Engineer: An exposed tyrosine sits beside a pair of phenylalanines on the sheet of our target, a CSD domain-containing protein from Brucellaceae.

The target sequence is: MPLGKLKAWRNGYGFIETETGSDMFVHITAFQLAGEEPEVGAVYSYKNGIFKDKIIATHLKRVDEHGDG

The starting minibinder, 92 residues long, is: SLEATLLGRRLKALFQKKYREEIEEAYLNVQDDSIQISLILKKNDPELIKSITKVFKKNVKKSGMARVLKPSVNVEVIGGDTPVQLIIALSN

Folding the sequences together gives this model.
Amino acid sequence: MPLGKLKAWRNGYGFIETETGSDMFVHITAFQLAGEEPEVGAVYSYKNGIFKDKIIATHLKRVDEHGDG
Amino acid sequence: SLEATLLGRRLKALFQKKYREEIEEAYLNVQDDSIQISLILKKNDPELIKSITKVFKKNVKKSGMARVLKPSVNVEVIGGDTPVQLIIALSN
Repeated sequence: MPLGKLKAWRNGYGFIETETGSDMFVHITAFQLAGEEPEVGAVYSYKNGIFKDKIIATHLKRVDEHGDG
Repeated sequence: SLEATLLGRRLKALFQKKYREEIEEAYLNVQDDSIQISLILKKNDPELIKSITKVFKKNVKKSGMARVLKPSVNVEVIGGDTPVQLIIALSN
């Protein structure tokens, strides 16, 4: 599964910076379904999904890479 | 692809220059040959959205990418008191 860092968070949505430098949209429901909290700077694994014809992040999981950040 | 990345970057830069005062943030997602640009607008302004849509379609047509990729425009208004998200996509 690809990895990305949550780079921006707004009220209800944000963007994950992918390994290729793209900005992957993520909605708060993806965090709620995963039981995760959105934390800017944290790394998540995700899958590409499609919702209403847009590419979004789905199946989030926090990747604990030693919590210095 | 490299071609999609260069076009996506060029379109994003065009919007950020042309609508500098109206766009709060812009985001680019390139997946293979698909390009998705998310524009966070300061206001929900239907005339602005129409203008951006026209500029997008005109520049995709001029680029020649419409022969290979199908342009679409999706508008997502996220609440009345939050920034408006406009999603512009070019996909297979």

How do they meet?

Analyst: The binder's first strand pairs with target S22 and D23, while its other strands cover target Y13, F15, K54 and I55. Every structure and binding effect here is a computed judgement, not a measurement. Each trial mutates the parent sequence, meaning the best binder so far.

Engineer: How do A66K and Q85F affect the favourability of binding?

Analyst: It is predicted to stay about the same. On strand 4, F85 rests against target F15 and F25, where glutamine only grazes target F25 and K54. Loop position 66 makes no lasting contact either way. Neither mutation is kept.

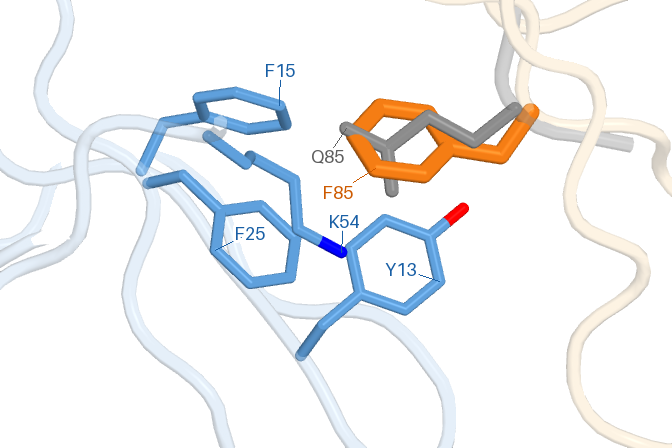
Q85F near target Y13, F15, F25 and K54, with the old side chain gray, the new one orange and target residues blue. In every panel, a dashed line is a polar contact in that particular model; the text goes by what most predictions agree on, which may be fewer bonds.

Engineer: What is the expected outcome of V30F, S38Y and S91A?

Analyst: Binding is likely impaired relative to the parent sequence. F30 keeps its backbone hydrogen bond to target S22 and adds packing from target T20 to S22. Y38 reaches target F25 as well as F15, and loop position 91 stays clear. Binder Q36 shifts its hydrogen bond from the backbone of target I55 to that of D53, so the bulkier residues may disturb the fit.

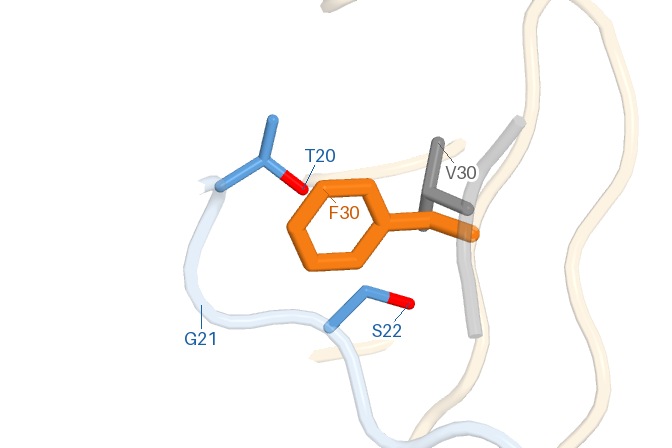
V30F beside target T20, G21 and S22.

Engineer: I need a binder at least as good as the parent sequence. Does Q31H clear that bar?

Analyst: No, it is predicted to fall short. On strand 1, histidine preserves the hydrogen bond to target N48 but loses glutamine's contact with target I55, perhaps because a rigid ring cannot manage both.

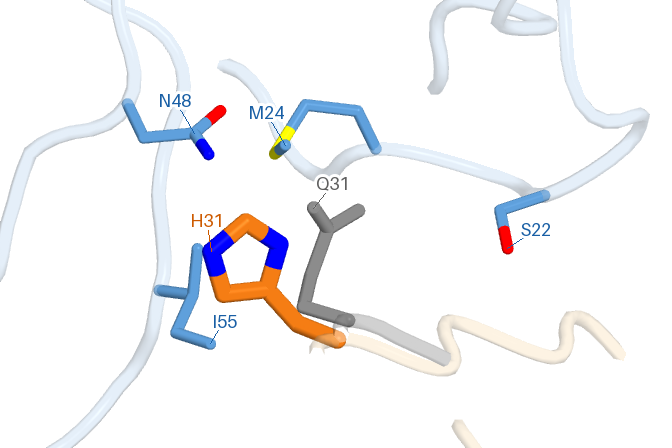
Q31H among target S22, M24, N48 and I55.

Engineer: What does V30F alone do to the favourability of binding?

Analyst: It drops sharply in the prediction, and the binder has no reliable placement. Valine bonds to target S22 through its backbone, and its branched, strand-favouring shape may support that. Why phenylalanine fares less badly alongside S38Y and S91A is unclear.

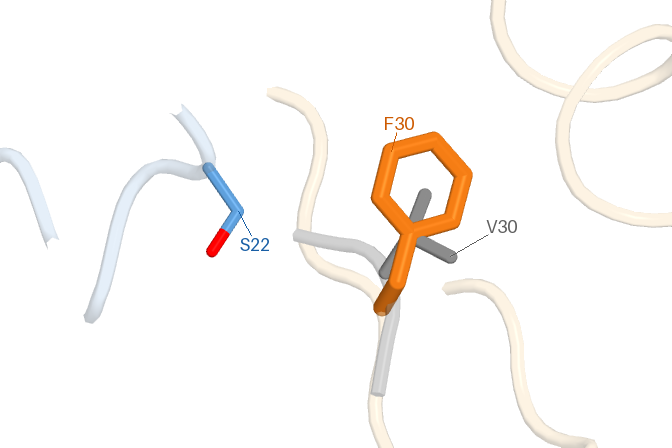
V30F next to target S22.

Engineer: What should I expect from Y27W?

Analyst: Binding is likely much impaired, with no trustworthy arrangement of the complex. The strand 1 tyrosine lies against target F15 and D23, where the larger indole may not fit.

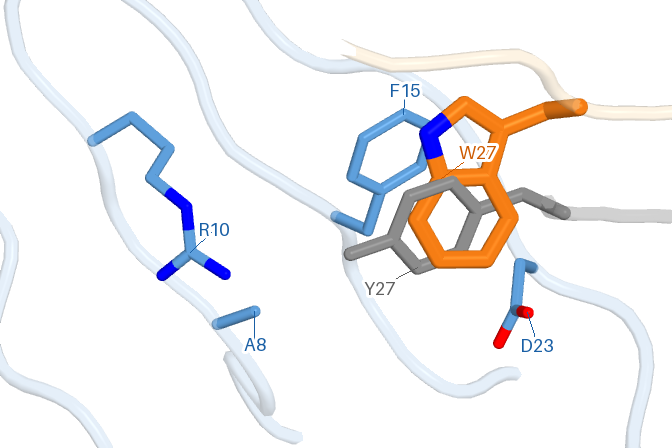
Y27W with target A8, R10, F15 and D23.

Engineer: Does a variant with Y19F, Q36L and Q85F at least match the parent sequence?

Analyst: No, it is predicted to fall far short, and its docking is uncertain. On strand 2, Q36 touches target K54 and I55 and hydrogen bonds to the latter's backbone, which a leucine side chain cannot do. That is a plausible cause, since loop residue Y19 has no stable contact and Q85F is tolerated earlier, but it is not isolated.

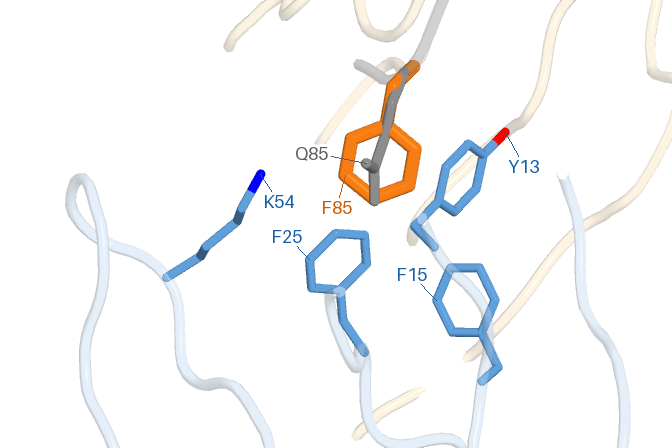
Q85F facing target Y13, F15, F25 and K54.

Engineer: How does binding respond to Y27K, V77I and Q85F?

Analyst: Its computed favourability falls steeply, leaving no dependable pose. Lysine removes the ring that meets target F15 and D23, while V77 on strand 3 has no regular partner. Together with Y27W, this suggests a preference for tyrosine, though the other mutations may contribute.

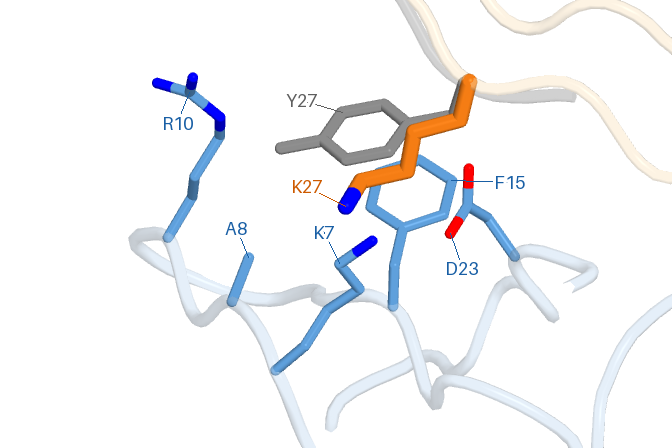
Y27K, laid onto the earlier design's pose, with target K7, A8, R10, F15 and D23.

Engineer: What is the forecast for Q31S, P71A and P83I?

Analyst: Binding is likely improved, and this becomes the parent sequence. On strand 4, I83 presses against target Y13, which proline only skims. S31 gives up the bond to target N48 and most contact with target I55, and position 71 stays off the interface. Elsewhere, binder K70 gains a salt bridge to target D53, I40 reaches target R10, and I78 reaches target G12. Replacing prolines may make the strands more regular, but no single mutation can take the credit.

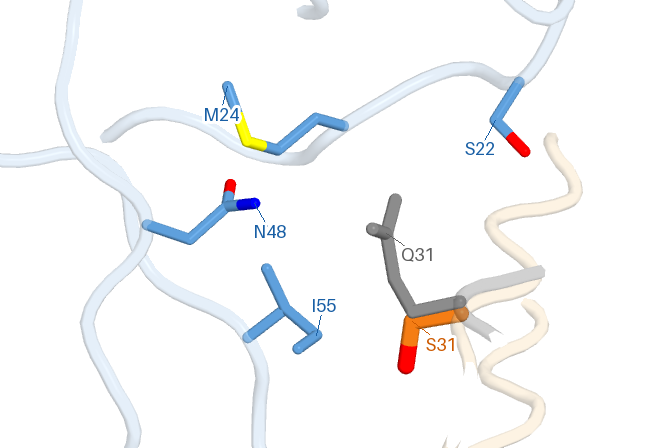
Q31S near target S22, M24, N48 and I55.

Engineer: Do E25D, D81W and I83Y together meet the new standard?

Analyst: No, they are predicted to miss it widely, with no credible docking. D81 on strand 4 forms a salt bridge with target R10 and both touches and hydrogen bonds to target Y13. Tryptophan removes that charge, and with Y83 may crowd the target's tyrosine. E25 has only a faint contact with target R10 to lose.

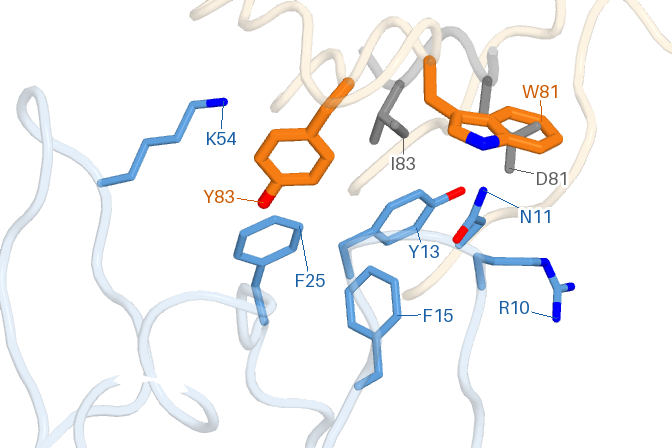
D81W and I83Y with target R10, N11, Y13, F15, F25 and K54.

Engineer: Do E25Q, I40V and K70Y change how favourable binding is?

Analyst: It is essentially unaffected in the prediction, so the parent sequence stays. Q25 loses the glancing contact with target R10, the smaller V40 hardly reaches target R10 and Y13, and Y70 trades the salt bridge to target D53 for a hydrogen bond. These positions seem to have some latitude.

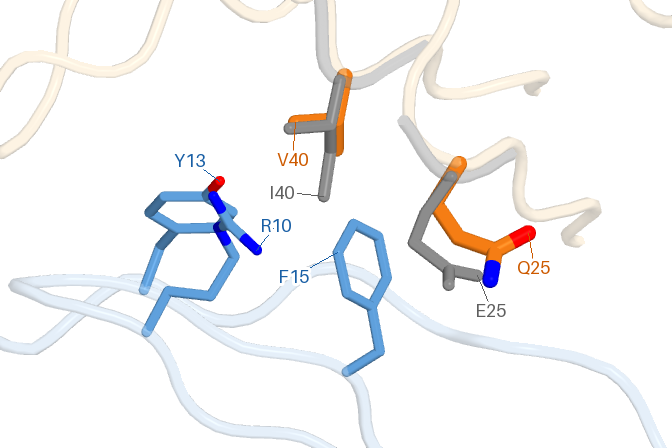
I40V and E25Q beside target R10, Y13 and F15.

Engineer: How should E24D, I78R and G79T compare with the parent sequence?

Analyst: Binding is likely far weaker. On strand 3, I78 covers target G12, Y13, F25 and H27. Arginine hydrogen bonds to that histidine but leaves target G12 and F25 and brings positive charge near target K54, which may be the main cost. D24 retains the salt bridge to target R10, and loop residue T79 adds a bond to the backbone of target N11.

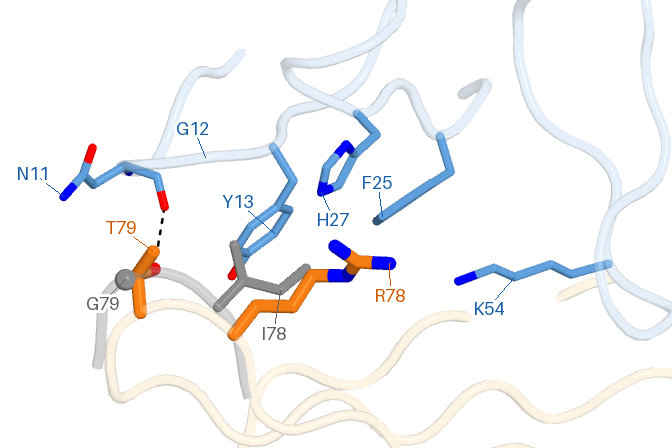
I78R and G79T with target N11, G12, Y13, F25, H27 and K54.

Engineer: Is D81E at least as good as the parent sequence?

Analyst: Yes, it is predicted to match it, though it is not adopted. Glutamate keeps the salt bridge to target R10 and the bonding and packing with target Y13, so either acid seems to serve.

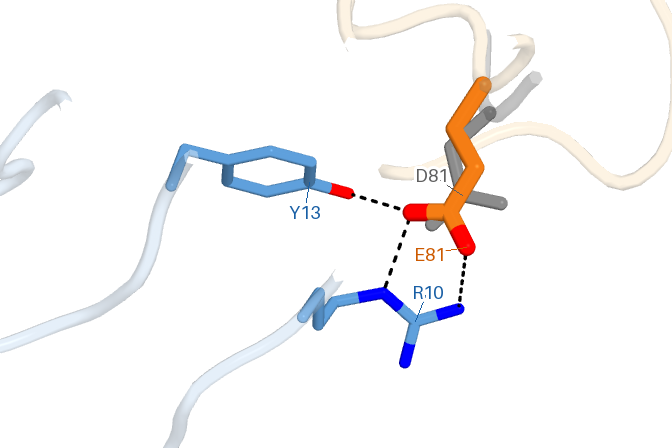
D81E beside target R10 and Y13.

Engineer: What happens to the favourability of binding with E24Q, L28Q and K70R?

Analyst: It is predicted to go down. Q24 loses the salt bridge to target R10, and R70, though still positive, loses the one to target D53. Q28 maintains backbone pairing with target D23, so the lost charge pairs are the likelier explanation.

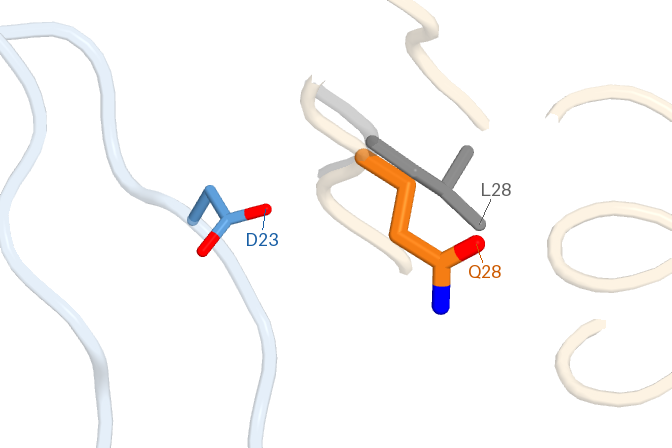
L28Q next to target D23.

Engineer: What outcome is expected for L28R and I78L?

Analyst: Binding is likely impaired. R28 still pairs with the backbone of target D23, but neighbouring N29 loses touch with target M24. L78 holds target Y13, F25 and H27 but misses G12. Isoleucine's shape may matter, although position 28 could also be responsible.

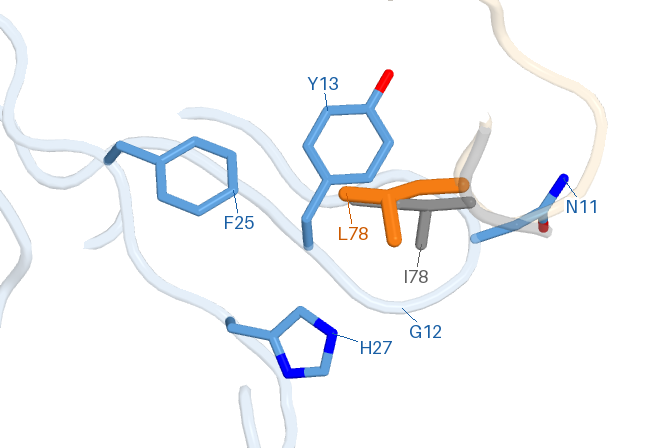
I78L among target N11, G12, Y13, F25 and H27.

Engineer: Does S31Q with N74D clear the bar?

Analyst: Yes, it is predicted to surpass it, and both mutations carry forward. Restored Q31 regains the hydrogen bond to target N48 and the packing against target I55. On strand 3, D74 turns a marginal contact with target K54 into a salt bridge. Either or both could account for the gain.

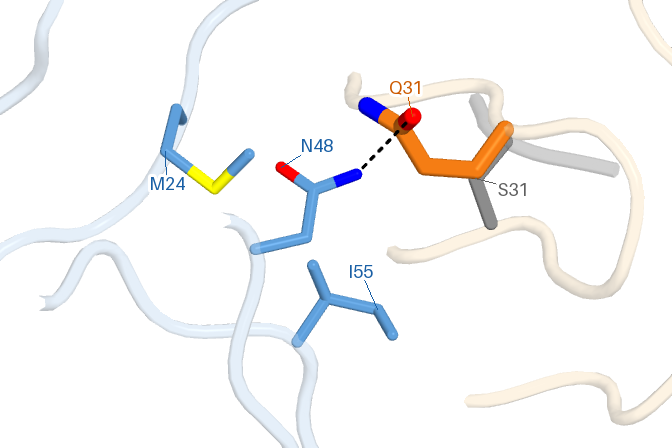
S31Q near target M24, N48 and I55.

Engineer: How do N29K, Q36D and Q85G affect binding?

Analyst: Its predicted favourability falls a long way. The shorter D36 loses target I55 and scarcely reaches target K54, and G85 gives up its contact with that lysine. K29 touches target M24 in addition to S22 and D23, which apparently cannot compensate.

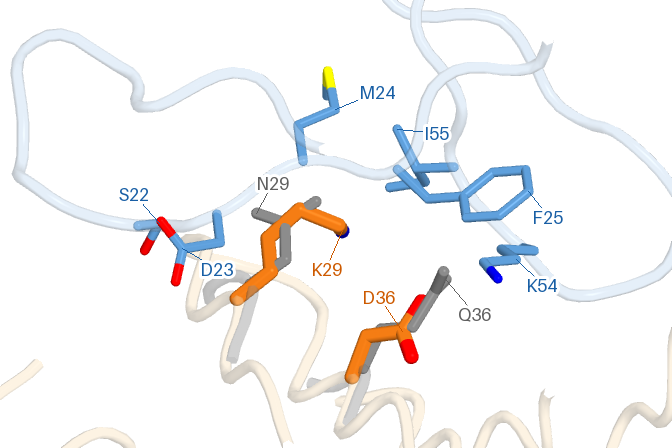
N29K and Q36D with target S22, D23, M24, F25, K54 and I55.

Engineer: What is expected of Q85F alone?

Analyst: Binding is likely improved, and the mutation is kept. Phenylalanine retains glutamine's contact with target K54 and adds target F25, plausibly burying more nonpolar surface. Alongside A66K in the starting design, it meets target F15 and F25 without a net gain, so its benefit seems to depend on the surrounding sequence.

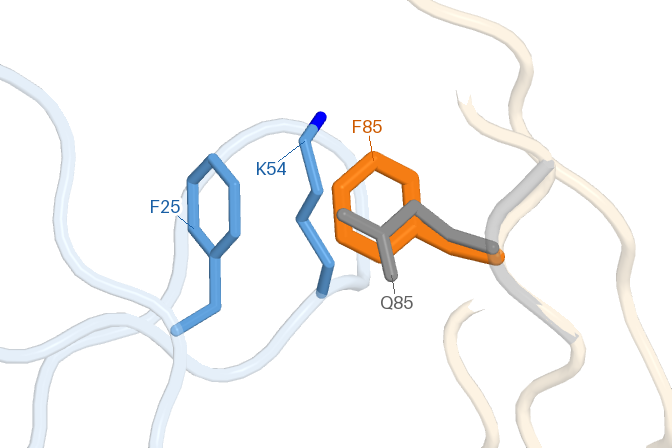
Q85F beside target F25 and K54.

Engineer: Which design is best overall?

Analyst: The one carrying P71A, N74D, P83I and Q85F, which has a confidently modelled interface and is predicted to bind far better than the start.

Its sequence is: SLEATLLGRRLKALFQKKYREEIEEAYLNVQDDSIQISLILKKNDPELIKSITKVFKKNVKKSGMARVLKASVDVEVIGGDTIVFLIIALSN

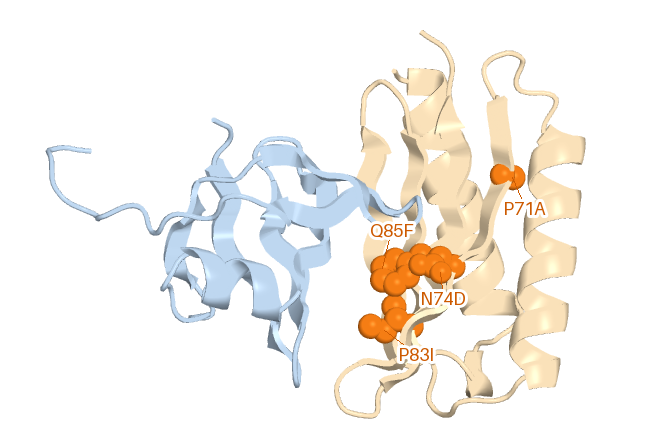
The whole final complex, with the target pale blue, the binder pale orange and side chains that differ from the start as orange spheres.

Engineer: What does this target want from a binder?

Analyst: The predictions favour a strand whose backbone, at L28 and V30, bonds to target D23 and S22, plus well-fitted cover for the target's aromatic face. That means Y27 on target F15, I83 on target Y13, I78 across target Y13, F25 and H27, and F85 on target F25.

Around that patch, they favour glutamines at 31 and 36 for hydrogen bonds to target N48 and I55. Charges should be complementary, with acids at 24 and 81 for target R10, acids at 74 and 76 for target K54, and a residue at 70 that bonds to target D53.

They argue against phenylalanine at 30 and tryptophan at 27. Less directly, combined mutations caution against prolines at 71 and 83, positive charge at 78, replacing Q36, and removing the acids that pair with target R10.